The target is an N-acetylglutamate synthase-like GNAT family acetyltransferase from the Terrabacteria group.

Target sequence: MLREAVESDVPAIGALMRRSVREVFPLFHDDRETAAAARYLTEPDTVLIEDRTYYVHEAGGQIVACGGWSRRDKLYTGSGAAPTDDRMLDPATEPARVRAMFVRGDWTRRGLGRAILARCEQAARAEGFGALVLMATLPGVPLYRSFGFRELRSTRIPLPNGVFLDGVSMEYPLSTAAG

Starting binder: MSEEDEELREIDPETEADIEALARVDPELAEELRALLRNPGADISALTAIMKARGLTNNAELRRAVREHLRRDGDNSPEALVRVISRVVVRLAQ

Here is the predicted structure of the unmutated complex.
């Protein structure tokens, strides 16, 4: 069941994030990069929960997928840091951000990531945004591409300990569905 | 045999050709990856476990090649292992 995340979900969301990194990142990243991602990318951003733009997929009493979007201007995800004073984006001129997508490994291939992205699309479009953008770590690129995101540029994602992860910025237009 | 045996998935001809190319250099790995692609219950953690058991997650050149192949929207890689791993990642991550 797809629903908005609540504060009491935070421990389970964090556990899902850490499990996903440990299972998937070794395919793409060395031990130093994987350890940094497990430390810095696996802290739930409670501002997204407060904003009611973070979603979970619950099955059998467990959270098996999570992800969401943001109407705020945050430069990139920093594990362990709560955003404060984030500027609100202007929907007329600035794209909404897709944030923190994770699917439990034994629940992939069931369309859960696509379902969360579809919810983000619907919600962002309803708030007047003309596009979604994201900064993908490499394991997520196949999901975003299959949903219809297009690559804008290769990039490097700095983490607090000085590690950089290869990443890709991607965009998905929203205005074509209205027109 | 149980009537509840899972239906095996069909592998497309391009992926089958890549698996056959891999089989020329590592037939056991090729069969493990074929089984993952055909198993509707398989997941990305199963791929990671296979790669770890064979020491392939420690191979920096392989990781780099897979990343490049996935970034380029599946641009053709000359190495069969890179192509097969990338196809398995795409199928299991969705």
């Amino acid at each position: 069941m797809l629903r908005e995340a609540v504060e009491s979900d935070v421990p389970a969301i964090g556990a899902l994030m850490r499990r996903s990194v440990r299972e998937v990142f070794p395919l793409f990243h060395d031990d130093r990069e994987t350890a940094a991602a497990a430390r810095y990318l696996t802290e739930p951003d409670t501002v997204l929960i407060e904003d009611r733009t973070y979603y979970v997929h619950e099955a059998g009493g467990q959270i098996v997928a999570c992800g969401g979007w943001s109407r705020r201007d945050k430069l990139y995800t920093g594990s362990g840091a709560a955003p404060t004073d984030d500027r609100m984006l202007d929907p007329a001129t600035e794209p909404a951000r897709v944030r923190a997508m994770f699917v439990r490994g034994d629940w992939t291939r069931r369309g859960l990531g696509r379902a969360i992205l579809a919810r983000c699309e619907q919600a962002a479009r309803a708030e007047g945004f003309g596009a979604l953008v994201l900064m993908a770590t490499l394991p997520g690129v196949p999901l975003y591409r299959s949903f219809g995101f297009r690559e804008l540029r290769s990039t490097r994602i700095p983490l607090p300990n000085g590690v950089f992860l290869d990443g890709v910025s991607m965009e998905y237009p929203l205005s074509t569905a209205a027109g | 045999m149980s009537e509840e045996d899972e239906e095996l998935r069909e592998i497309d001809p391009e992926t089958e050709a890549d698996i056959e190319a891999l089989a020329r250099v590592d037939p056991e790995l090729a069969e493990e990856l074929r089984a993952l692609l055909r198993n509707p219950g398989a997941d990305i953690s199963a791929l990671t476990a296979i790669m770890k058991a064979r020491g392939l997650t420690n191979n920096a050149e392989l990781r780099r090649a897979v990343r490049e192949h996935l970034r380029r929207d599946g641009d053709n890689s000359p190495e069969a292992l890179v192509r097969v791993i990338s196809r398995v990642v795409v199928r299991l991550a969705q």

All structures and binding outcomes here come from computation, and none has been measured.

## Variant 1: position 70

Q: What happens with L to V at position 70, in the binder's fourth helix?

A: Computed binding goes up, and this variant becomes the current lead. Valine keeps leucine's contact with target F28 and the backbone hydrogen bond to target R145, and adds the target's V141 and P142. The shorter, branched side chain may fit this nonpolar patch more neatly.

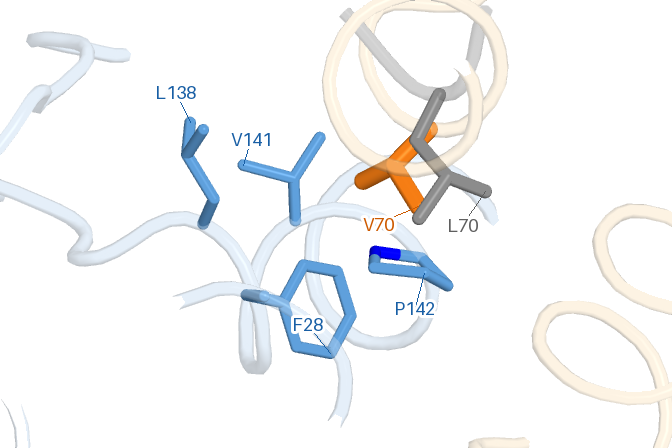
L to V at position 70, with the old side chain in gray, the new one in orange, and target F28, L138, V141 and P142 in blue. In every panel, a dashed line is a polar contact in that particular model; a bond that most other predictions lack is treated as absent in the text.

## Variant 2: positions 48, 71 and 89

Q: What about T to I at position 48, R to A at position 71 and V to A at position 89, in helices 3, 4 and 5?

A: Predicted binding is about the same, so the lead stays. Isoleucine gives up a hydrogen bond to the target's E23 backbone but reaches its V24 and L27. The alanines lose hydrogen bonds to target R145 and S154 and contact with target F28. Gains may offset losses, or these contacts may matter little.

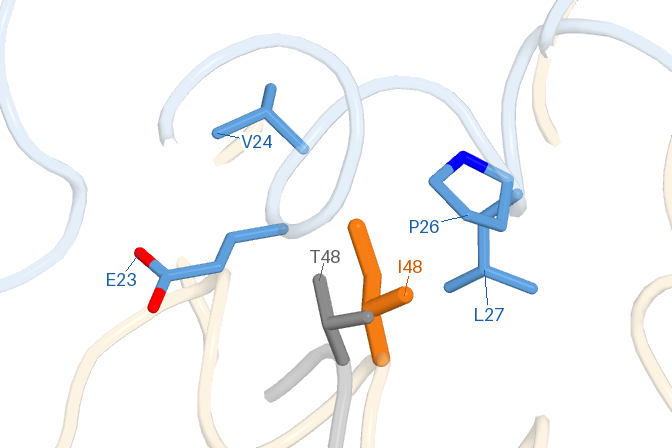
T to I at position 48, beside target E23, V24, P26 and L27.

## Variant 3: positions 48, 51 and 63

Q: How does the binder take T to M at position 48 and M to A at position 51, in helix 3, plus R to F at position 63, in helix 4?

A: It underperforms badly in silico and is dropped. In the lead, these positions cover target E23 and the stretch from P26 to D30. The variant cannot be placed reliably on the target, so its contacts are unknown, and no single swap can be blamed.

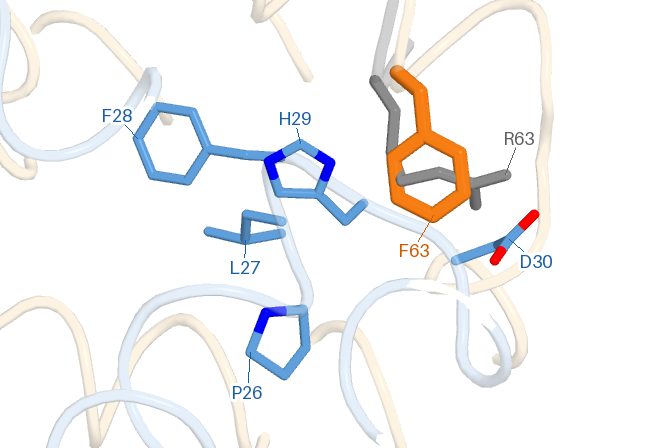
R to F at position 63, with target P26 through D30.

## Variant 4: position 45

Q: What does S to A at position 45, in helix 3, do?

A: It is predicted to strengthen binding greatly, giving a new lead. Serine touches target E23 and G105, with a hydrogen bond between its backbone and that of G105. Alanine keeps only the E23 contact. The binder shifts, bringing its N76 to target P139 and P142, while its V70 and V89 give up some contacts. Alanine favors helices and has no hydroxyl to satisfy, which may support the new position.

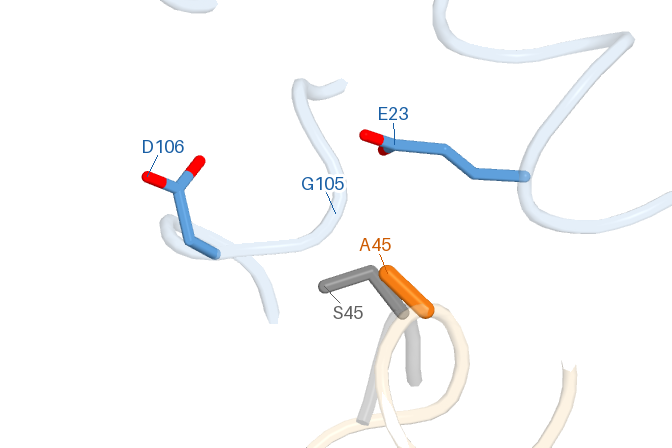
S to A at position 45, near target E23, G105 and D106.

## Variant 5: position 63

Q: How does R to H at position 63 compare with the current lead?

A: Computed binding holds roughly level, and the swap is not kept. Like arginine, histidine lies against target F28, H29 and D30. It also meets target L27 and hydrogen bonds to the nearby target backbone, but binder D43 loses its hold on target G105 and D106. Arginine itself does not appear essential here.

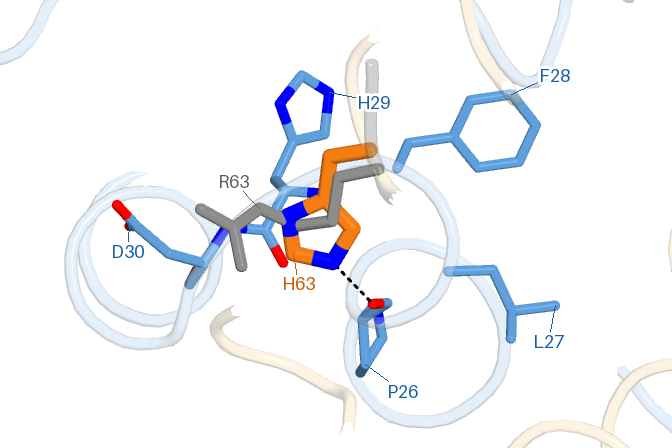
R to H at position 63, alongside target P26 through D30.

## Variant 6: position 67

Q: What follows from N in place of R in helix 4, the swap R to N at position 67?

A: It is expected to hurt binding, so arginine stays. Asparagine preserves the hydrogen bond to the target's F28 backbone and the contacts with its F28 and L138. Being short and neutral, it cannot keep the salt bridge to target D166, a plausible cause of the drop. Binder R71 also loses touch with target L138.

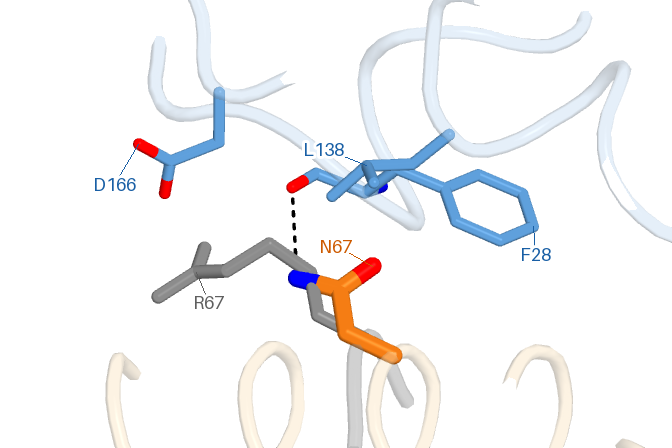
R to N at position 67, with target F28, L138 and D166.

## Variant 7: position 81

Q: What is the effect of L to I at position 81, in helix 5?

A: Computed binding goes down, and the lead is unchanged. Leucine only grazes target L27, and isoleucine makes no lasting target contact. That explains little, though branching closer to the backbone might disturb the binder's own packing.

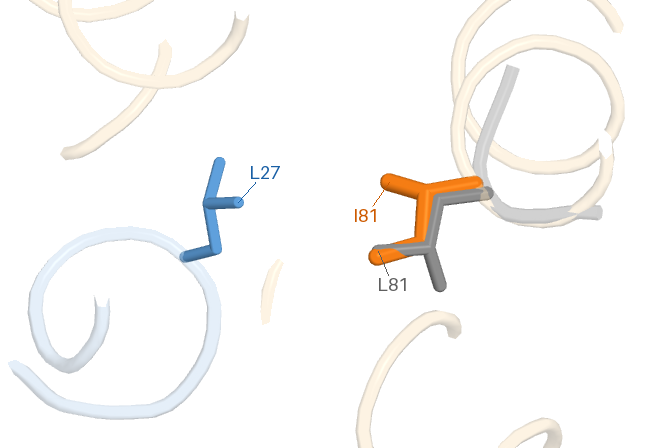
L to I at position 81, near target L27.

## Variant 8: position 44

Q: How does I to R at position 44, in helix 3, fare?

A: It is predicted to weaken binding sharply and is set aside. Both side chains touch target V24, so the contacts alone do not explain the loss. A likely cost is placing a charge against a nonpolar surface that suits isoleucine.

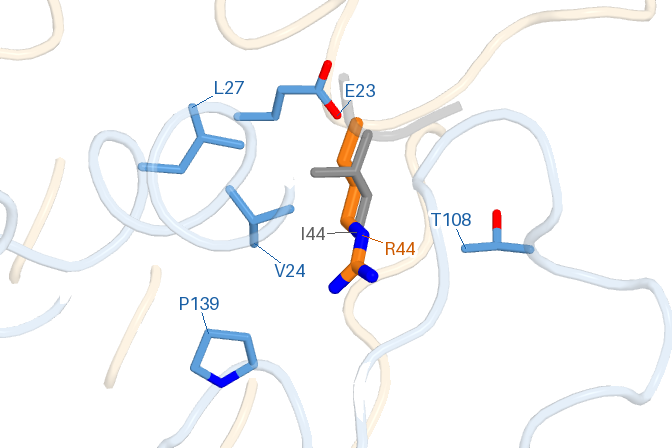
I to R at position 44, among target E23, V24, L27, T108 and P139.

## Variant 9: position 81

Q: And L to F at position 81?

A: The variant underperforms in silico, so leucine remains. Where leucine brushes target L27, the ring reaches target F28, but the binder's D43 and N76 lose hydrogen bonds to the target backbone. Together with the isoleucine result, this suggests that leucine's shape helps position other residues.

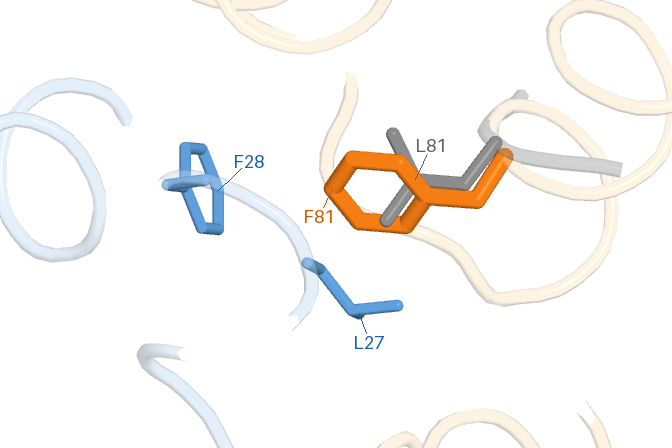
L to F at position 81, with target L27 and F28.

## Variant 10: position 58

Q: What comes of N to I at position 58, in the loop between helices 3 and 4?

A: Modelled binding weakens, and the swap is discarded. Asparagine's faint contact with target D31 disappears, and neighboring binder T57 leaves target P26. A branched, nonpolar residue may suit the shape of this loop less well.

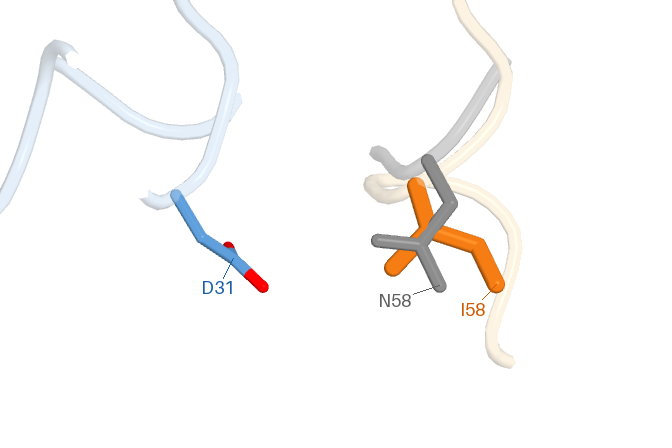
N to I at position 58, near target D31.

## Variant 11: positions 47, 52 and 72

Q: What if L to D at position 47 and K to A at position 52, in helix 3, join R to P at position 72, in helix 4?

A: Computed binding falls steeply, and none is kept. Aspartate trades contact with target L27 for a salt bridge to target R109. Alanine loses target P26, and proline meets target E151 and V168 instead of hydrogen bonding to R145. The binder shifts, and its I44 leaves target V24. A charge in a nonpolar patch and a proline in a helix are both suspects, but their effects cannot be separated.

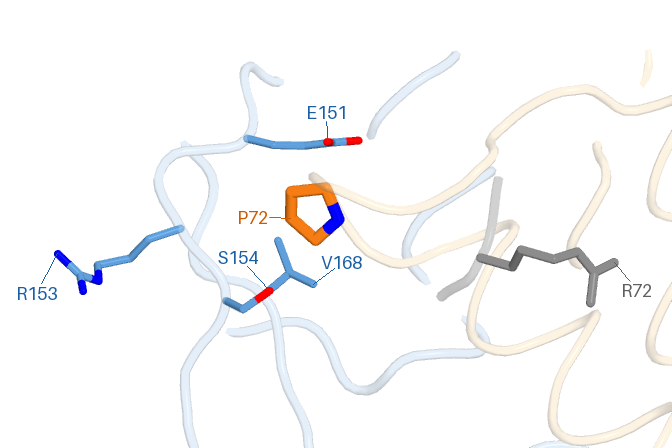
R to P at position 72, with the old binder overlaid on the new pose, near target E151, R153, S154 and V168.

## Variant 12: positions 43, 73 and 76

Q: What about two loop swaps, D to N at position 43 and N to D at position 76, with D to Y at position 73 in helix 4?

A: The combination outperforms the current lead in silico and replaces it. Binder D76 stays against target P142 and exchanges a hydrogen bond to the target's P139 backbone for a salt bridge with its R109. Binder N43 touches target D106 without the former hydrogen bond, while binder I44 and A45 settle against target G105. Position 73 still only skims target R145. The new charge pair is a plausible contributor, but it is not tested alone.

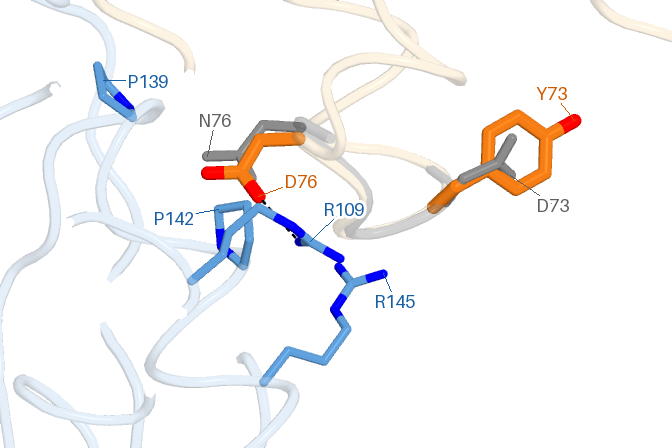
N to D at position 76 and D to Y at position 73, with target R109, P139, P142 and R145.

## Variant 13: positions 1, 44 and 57

Q: How do M to R at position 1, I to Q at position 44 and T to Y at position 57 work together?

A: They are expected to hurt binding severely, so the lead stands. The binder's first residue makes no stable target contact either way, and its loop tyrosine keeps target P26 while adding a hydrogen bond to target D31. Glutamine keeps target L27 but loses V24, G105 and T108. The earlier arginine result makes position 44 the likeliest cause, though the other swaps may contribute.

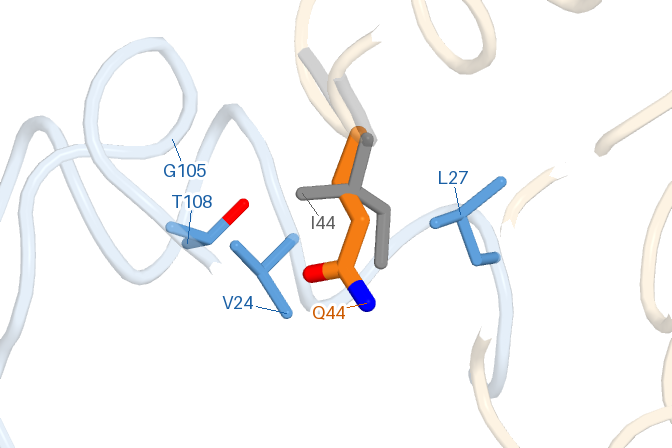
I to Q at position 44, among target V24, L27, G105 and T108.

## Variant 14: position 43

Q: What does N to L at position 43 change?

A: Predicted binding drops, and asparagine is retained. Leucine still touches target D106, but binder I44 loses target G105 and binder A45 loses target D106. Asparagine and aspartate often cap the start of a helix, a role leucine's side chain could not fill just before helix 3.

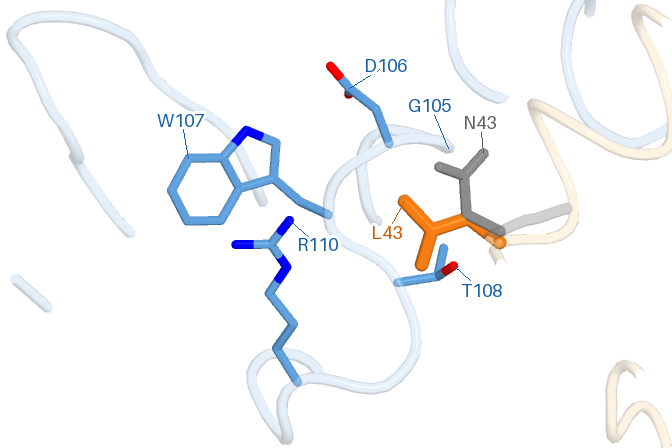
N to L at position 43, beside target G105, D106, W107, T108 and R110.

## Variant 15: position 73

Q: Where does Y to Q at position 73 leave the design?

A: Computed binding is essentially unchanged, and the lead keeps tyrosine. Both residues make only glancing contact with target R145, and binder T48 regains target L27 to no clear benefit. The aromatic ring seems dispensable.

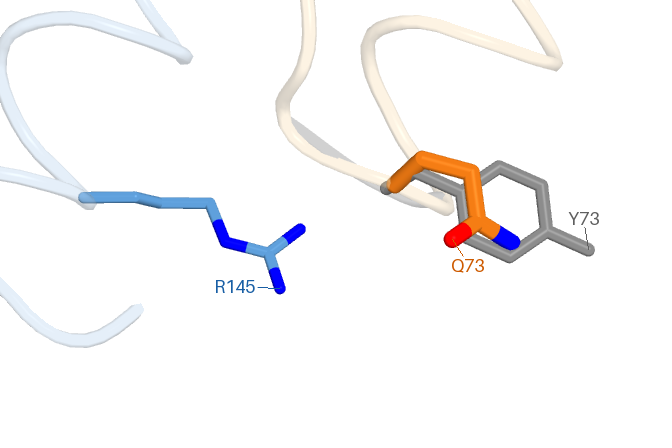
Y to Q at position 73, near target R145.

## What the predictions favor

The best design is variant 12, which carries V70, A45, N43, Y73 and D76. It is predicted to bind far better than the start, with a confidently modelled interface.

Final binder: MSEEDEELREIDPETEADIEALARVDPELAEELRALLRNPGANIAALTAIMKARGLTNNAELRRAVREHVRRYGDDSPEALVRVISRVVVRLAQ

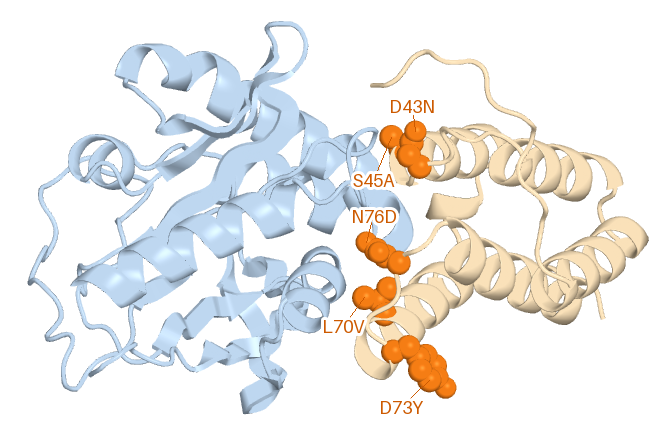
The final complex, with the target in pale blue, the binder in pale orange and side chains that differ from the start as orange spheres.

The predictions favor nonpolar cover for target V24, L27 and F28, supplied by binder I44, L47 and M51 in helix 3 and V66 and V70 in helix 4. The clearest single gains come from compact side chains: alanine at binder position 45 and valine at 70.

Around that center, they favor polar binder residues: arginine or histidine at 63, asparagine over leucine at 43, and arginine over asparagine at 67, although its salt bridge to target D166 is not seen in the final model. Binder D76 pairs with target R109, but its support comes only from a combined swap. Binder position 73 accepts tyrosine or glutamine.

Above all, the predictions argue against a charge at binder position 44, and against replacing binder L81 with isoleucine or phenylalanine, or N58 with isoleucine. Less certainly, they disfavor glutamine at 44, aspartate at 47 and proline at 72.